Mutations in a minibinder designed against bacterial acetylglutamate kinase

Target sequence: MKKDILVIKLGGQFLLNSSWINSFMNSLSSLLEKEHSVIIVHGGGPQADSMQNKLSIPIKKINGRRTTDKETLMVVKMIYKGIINTELVAEAIKHKIQAIGLSGIDANLAQVSKRPTKKVINQKTGKTESVDFGYVGDITKINKDILVYLLEKNYVPIIACLGVDGSGQIYNINADSLATAIACQIKASKLIFITDVNGIQKTKDSPQYFHRLTLKQAKEMIIQKKITDGMIPKIENVETAIKNGIESVQIVGALDRESKWSDAFTNQSYGTVIYGGEYE

Starting binder sequence: MFKSFLKYAIENGFEDEAKEFLEYAKENGINDDDIDIEDLALQIVDLVFGNGYEDYYDLFMLFLDWAKENQ

Modelled complex:
């Protein structure tokens, strides 16, 4: 009998709150008892920023995209895999979840190539800049076999957003892109982004958000400037997921109780759920 | 409309990229005659998403800014 596979991406601000993580893990434990399979993906941008500040390593972002020199890559490896991943696994174990900590490097899970130098428009200055992103990778292949094996044995993989190329060079990769690529390759039924916002807001700065949107409606909102900044690449990931057969993608904020998480995962009761519509 | 956007893109240092992008759009059947800016923008969104658009993503953002200013 085929289990439903959920891929859940944890946002960096969510990862700063131990109470939210505790309630999430309680709900996850209940979900696993109901024969769902779960893969967790995470980054740790805010935590990496904090460590860079302590080490006096400059933080360079263009339009919210982190550039990663060699010193920054060292911090990203230590923070994402060494600290955040390890702490998430320990918290899962506390809740009796068979978690195993990985990165995209392990078992060559996420093969990448270096992101090429690109011209970008700096949104603060309005000027065009040529940007070398450094050790930032674009995903070229997901090797799903280790994930399939672990899920069949009722493990929950918790995956830090790092990748590797054929020479053994390590790259920082976008956690949303990694979660999406994994969800597509594993044929997940649902992809869930846990974000700083509760959902896609109906108007700027409104506490109200859409519960359901079609992908076309989300694209129309981009054109109308109702969806901006880091949400735009998230909607692109939603399109990729839906085109690859994922039923729906949910964008949801931090929930403060186990019962809310349970409801979110089983009934999609919180956040914005984005569906594909009829296609051409 | 494309000539106006091209001028805007040139002013922002994206001349070669914008010319390639507009040629790509025209090759994919996007026509800037007898269409409003919002419908043109939707066709550009559809072209950019899922077609290796990362090379064009920031140019796409520039296009949306231009479209907003020229409503």
């Amino acid at each position: 009998m085929k289990k439903d596979i959920l891929v859940i991406k944890l946002g960096g601000q969510f990862l700063l709150n131990s109470s939210w993580i505790n309630s999430f893990m309680n709900s996850l434990s209940s979900l696993l008892e109901k024969e769902h399979s779960v893969i967790i993906v995470h980054g740790g941008g805010p935590q990496a920023d904090s460590m860079q500040n302590k080490l006096s390593i400059p933080i360079k972002k263009i339009n919210g995209r982190r550039t990663t020199d060699k010193e920054t890559l060292m911090v990203v490896k230590m923070i994402y895999k060494g600290i955040i991943n390890t702490e998430l696994v320990a918290e899962a174990i506390k809740h009796k979840i068979q978690a195993i900590g990985l990165s995209g490097i392990d078992a060559n899970l996420a093969q990448v190539s270096k992101r090429p130098t690109k011209k970008v428009i700096n949104q603060k200055t309005g000027k065009t800049e040529s940007v070398d992103f450094g050790y930032v990778g674009d995903i070229t292949k997901i090797n799903k076999d280790i994930l399939v094996y672990l899920l069949e044995k009722n493990y929950v993989p918790i995956i830090a957003c790092l990748g590797v190329d054929g020479s053994g060079q390590i790259y920082n990769i976008n956690a949303d892109s990694l979660a999406t690529a994994i969800a597509c390759q594993i044929k997940a039924s649902k992809l869930i982004f846990i974000t700083d916002v509760n959902g896609i807001q109906k108007t700027k700065d409104s506490p109200q958000y859409f519960h359901r949107l079609t992908l076309k409606q989300a694209k129309e909102m981009i054109i109308q400037k109702k969806i901006t900044d880091g949400m735009i690449p998230k909607i692109e990931n939603v399109e990729t997921a839906i085109k690859n057969g994922i039923e729906s993608v949910q964008i949801v904020g931090a929930l403060d109780r186990e019962s809310k998480w349970s409801d979110a995962f089983t009934n999609q009761s919180y956040g914005t759920v984005i569906y594909g519509g009829e296609y051409e | 409309m494309f000539k106006s956007f091209l001028k805007y893109a040139i002013e922002n240092g994206f001349e070669d990229e914008a010319k390639e992008f507009l040629e790509y759009a025209k090759e994919n059947g996007i026509n800037d005659d007898d269409i409003d800016i919002e419908d043109l923008a939707l066709q550009i969104v559809d072209l950019v998403f899922g077609n290796g658009y990362e090379d064009y993503y920031d140019l796409f953002m520039l296009f949306l800014d231009w479209a907003k200013e020229n409503q």

The site on the kinase had two parts. A helical face presented I222, I223, I232 and I235 among the charged K219, E236 and E239, while a strand-and-loop region ran from K118 to T128. Binder helices 3 and 4 covered the face, and binder F14, E17 and part of helix 4 met the strands. All structures and binding outcomes described here were computed, not measured.

1. The first variant changed K to R at position 7, V to I at 48, F to L at 49 and E to Y at 54. K7 and V48 had no steady target contact, F49 lay against target K219, I222, I232, I235, E236 and E239, and E54 made a backbone hydrogen bond to target K118. Predicted affinity decreased relative to the start. No reliable pose emerged, possibly because leucine filled less space than the ring.

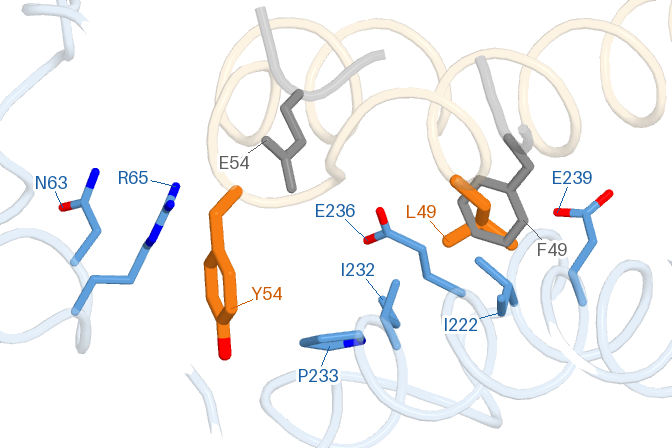
F to L at 49 and E to Y at 54 near target R65, I222, I232 and E236, with old side chains gray, new ones orange and target residues blue. These views use one predicted model apiece and draw its polar contacts as dashes; the description keeps to bonds found in a majority of the models.

2. Next came E to D at position 17, E to K at 38, D to E at 39 and G to K at 50. E17 had formed a salt bridge with target K119; the others made marginal contact or none. Predicted binding was essentially unchanged, and the starting design was kept. D17 hydrogen-bonded to target T128 and K38 met target E220, perhaps offsetting the lost bridge.

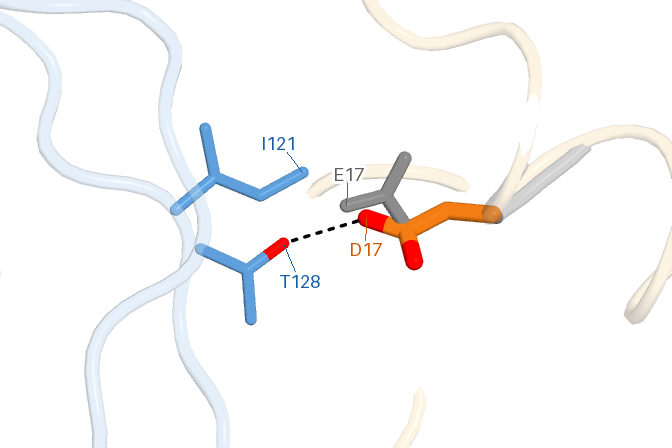
E to D at 17 beside target I121 and T128, with the old binder overlaid on the new pose.

3. The mutations were F to E at position 14, E to Q at 17, D to Q at 46 and E to W at 54. F14 had covered target V120, I121 and T128, while E17, D46 and E54 engaged target K119, K219 and K118, respectively. The modelled interaction got weaker, with no dependable pose. Removing two salt bridges and placing a charge beside nonpolar residues could each have contributed.

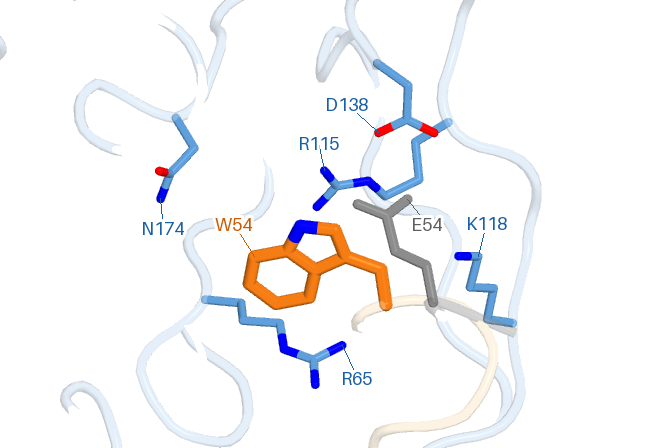
E to W at 54 near target R65, R115 and K118, overlaid on the earlier pose.

4. This variant changed E to K at position 11, N to K at 12, E to Q at 38 and D to S at 58. Only D58 had substantial contacts, pairing with target R65 and resting on target V120. Predicted affinity increased, making this the best design so far. S58 hydrogen-bonded to the backbone of target K119, and K12 made a backbone hydrogen bond to target T128. A small hydroxyl may suit the strand edge better than a carboxylate, although serine was not tested alone.

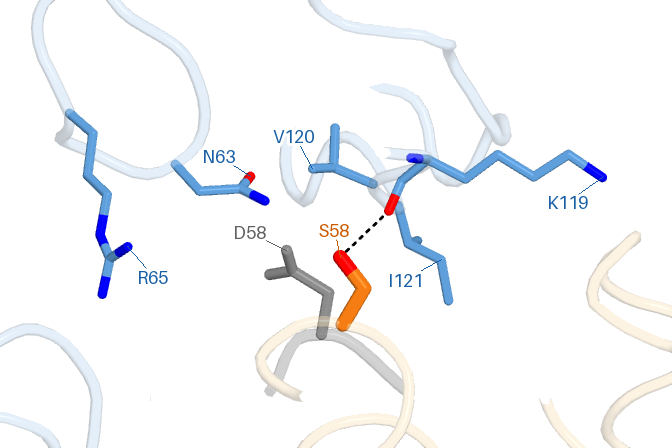
D to S at 58 with target R65, K119, V120 and I121.

5. On this new background, V changed to L at position 45 and F to I at 49. V45 had sat against target K219 and I223, beside the patch covered by F49. The pair was computed to be unfavorable, and the pose became uncertain. Both replacements were hydrophobic, suggesting that shape also mattered here.

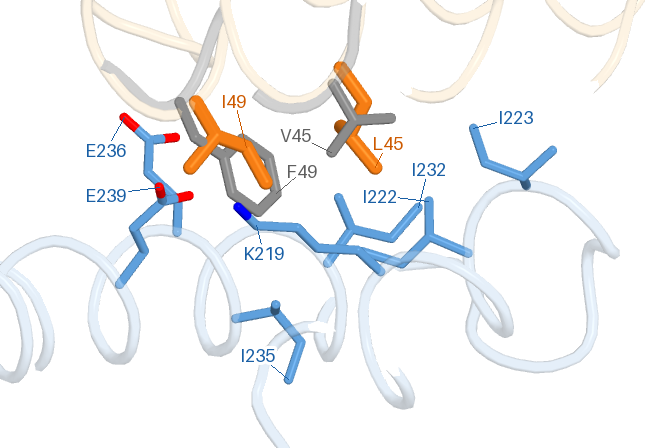
V to L at 45 and F to I at 49 against target K219, I222, I223 and I235.

6. The next set was F to D at position 14, F to D at 49, F to Y at 60 and M to K at 61. F14 had covered the target strands and F49 the helical face; F60 grazed target I222 and I232, and M61 rested on the latter. Predicted affinity fell sharply, leaving no credible pose. Burying charges against isoleucines was probably costly, and D49 would also have faced target E236 and E239.

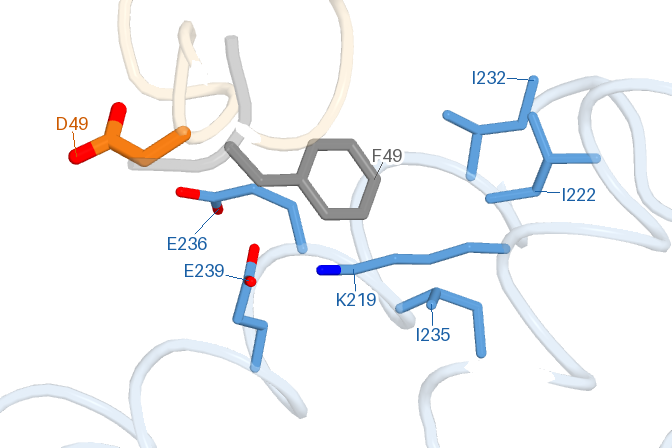
F to D at 49 near target I235, E236 and E239, overlaid on the earlier pose.

7. Here K changed to N at position 12, Q to D at 38, L to K at 42 and F to L at 49. K12 had bonded to target T128, Q38 brushed target I223, L42 lay on target K219 and I223, and F49 spanned its usual patch. The modelled interaction got much weaker, and placement was unreliable. Besides the loss of the ring, K42 may have been repelled by target K219.

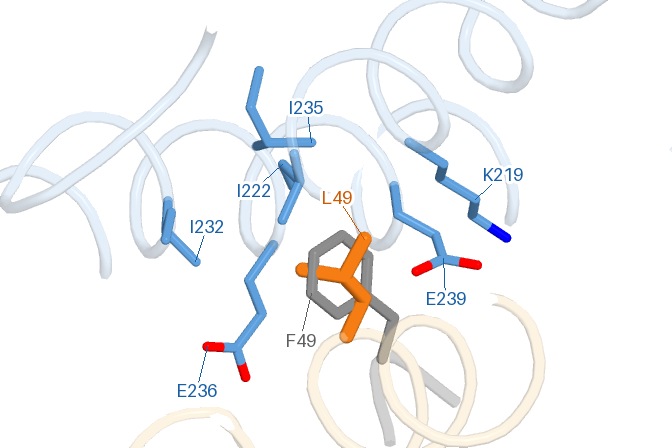
F to L at 49 among target K219, I222, I232 and I235.

8. This variant changed L to A at position 42, F to L at 49, Y to F at 53 and L to G at 64. L42 and F49 had covered the helical face, Y53 met target I232, P233 and E236, and L64 grazed target I222, I223 and K225. These mutations were predicted to impair binding. A42 scarcely reached target I223, L49 lost target E239, and G64 only brushed target K225. F53 stayed on target I232 and P233, so the three smaller side chains seemed the likelier cause.

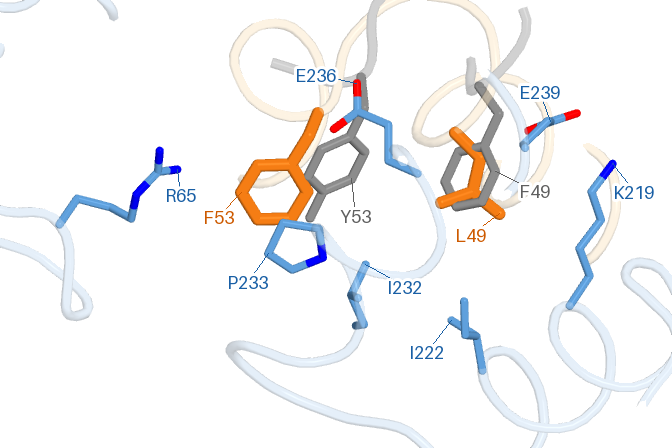
F to L at 49 and Y to F at 53 with target R65, I222, I232 and P233.

9. Two helix 4 residues changed, Y to N at position 53 and F to V at 60. Y53 had lain across target I232, P233 and E236, whereas F60 only skimmed target I222 and I232. The result was computed to be highly unfavorable, without a well-defined pose. Losing both rings may have stripped the hydrophobic face or loosened the binder's own packing.

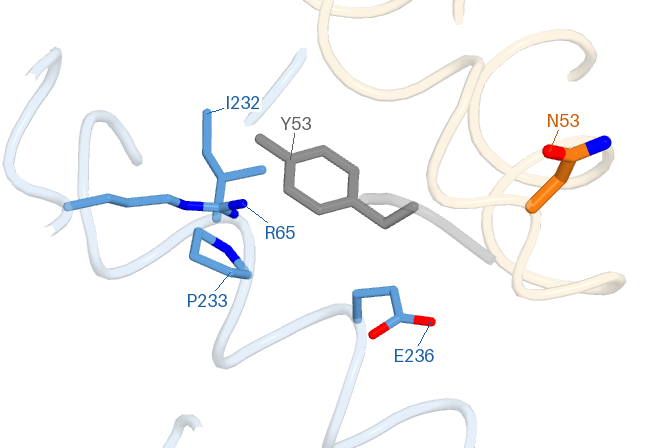
Y to N at 53 near target I232, P233 and E236, overlaid on the earlier pose.

10. The mutations were I to V at position 35 and A to V at 67, where neither original residue had steady target contact. The modelled interaction got stronger, and this became the best design so far. V67 lightly touched target I223 and L42 reached target K216, while K12 lost its bond to target T128 and F14 left target V120. These modest shifts did not clearly explain the gain.

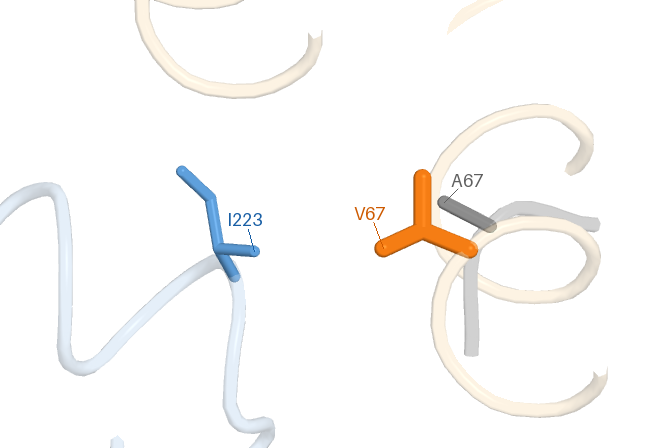
A to V at 67 beside target I223.

11. With both valines retained, F changed to A at position 14, E to S at 54, Y to F at 57 and F to H at 60. F14 had rested on target K119, I121 and T128, E54 paired with target R65, Y57 met target N63, and F60 skimmed the helical face. A large decrease in affinity was predicted, and no trustworthy pose remained. Lost strand coverage and the missing salt bridge were both plausible causes.

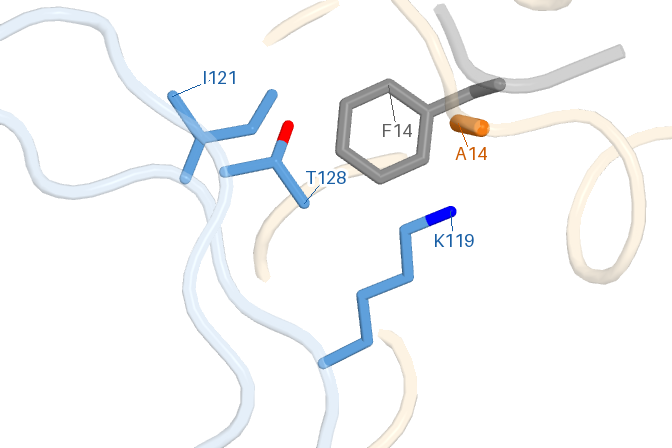
F to A at 14 near target K119, I121 and T128, overlaid on the earlier pose.

12. This variant changed V to T at position 45, F to M at 49, D to W at 55 and L to Y at 64. V45 and L64 had both contacted target I223, F49 filled the neighboring patch, and D55 paired with target K118. The set was predicted to impair binding severely, and the pose was unresolved. It probably disturbed both nonpolar packing and charge pairing.

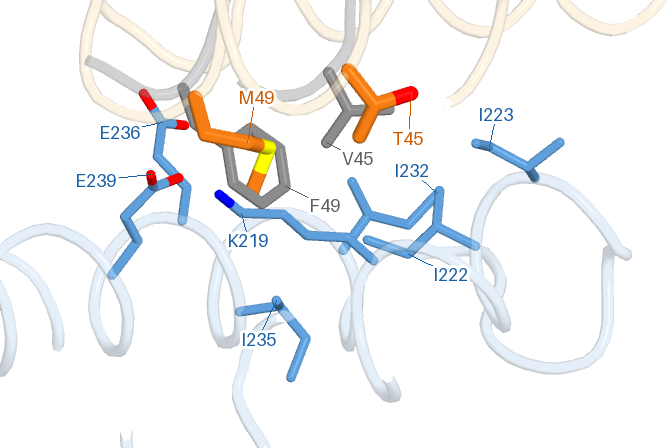
V to T at 45 and F to M at 49 against target K219, I222, I223 and I232.

13. The changes were E to D at position 17, F to L at 49, S to D at 58 and K to E at 68. E17 had paired with target K119, F49 covered the helical face, S58 bonded to the backbone of target K119 and I121, and K68 lay against target K225. Predicted affinity dropped steeply. E68 gained a salt bridge with target K225, but D17 lost contact, D58 lacked the serine's hydrogen bonds, and L49 kept only target K219 and E236. One new ion pair apparently could not compensate.

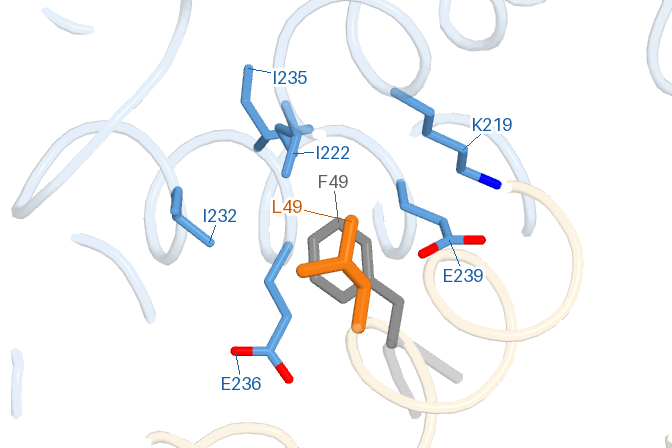
F to L at 49 with target K219, I222, I232 and E236.

14. Here F changed to I at position 14, Y to L at 53, L to V at 64 and D to L at 65. F14 had covered target K119, I121 and T128, Y53 target I232 and E236, and L64 target I223; D65 paired with target K225. The combination was computed to be unfavorable. L53 and V64 kept those partners, but I14 met only target I121 and G126, and L65 could not form the salt bridge. Either loss might explain the decline.

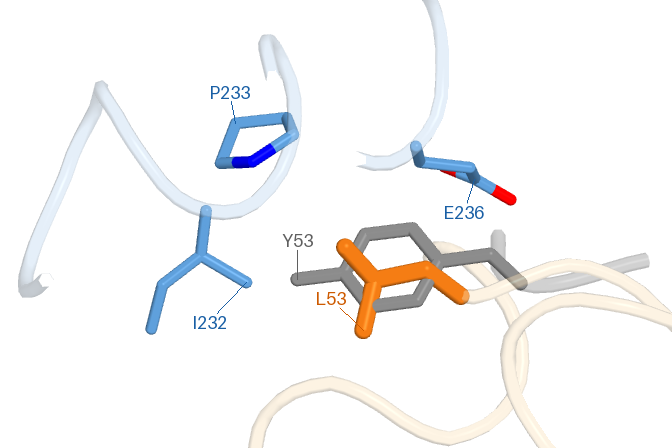
Y to L at 53 beside target I232, P233 and E236.

15. This variant changed F to H at position 14, Y to M at 24, M to L at 61 and L to M at 64. F14 had lain on target K119, I121 and T128, M61 on target I232 and L64 on target I223; Y24 had no steady contact. The modelled interaction got much stronger. H14 stayed on target I121 while hydrogen-bonding to target T128 and the backbone of target G126. M64 kept its partner, L61 touched the target only lightly, and Y57 gained a hydrogen bond to target N63. Histidine plausibly helped by combining a flat ring with polar nitrogens, though its effect was not isolated.

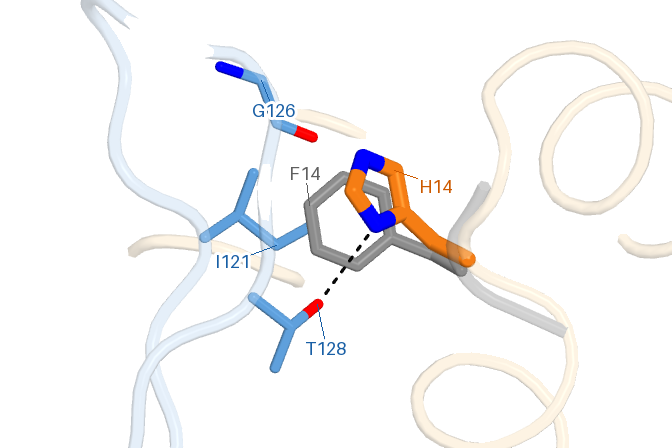
F to H at 14 with target I121, G126 and T128, with the old binder overlaid on the new pose.

Variant 15, which retained the mutations of variants 4 and 10, was the best overall. It had a confidently modelled interface and far higher predicted affinity than the start.

Final binder sequence: MFKSFLKYAIKKGHEDEAKEFLEMAKENGINDDDVDIQDLALQIVDLVFGNGYEDYYSLFLLFMDWVKENQ

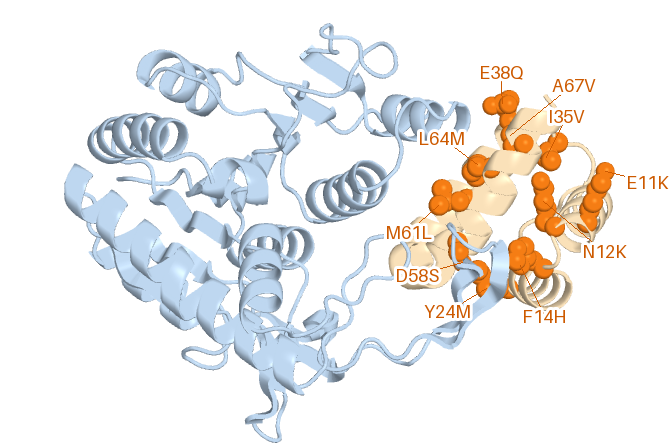
The final complex, with the target pale blue, the binder pale orange and side chains differing from the start as orange spheres.

On the target's helical face, the predictions favored a broad hydrophobic surface centered on binder F49. Every variant replacing this ring fared worse, although each also carried other mutations. Binder L42, V45 and M64 supplied nonpolar cover for target I223, and binder Y53 and F60 extended it over target I232, P233 and I222.

At the target strands, the predictions favored uncharged side chains able both to pack and to hydrogen-bond: histidine at binder position 14 and serine at 58. Around the rim, the best design kept the acidic binder residues D46, E54, D55 and D65 opposite target K219, R65, K118 and K225, respectively. The computed results argued against charges at binder positions 14, 42 and 49, against shrinking the central hydrophobic side chains, and against trading rim salt bridges for nonpolar bulk.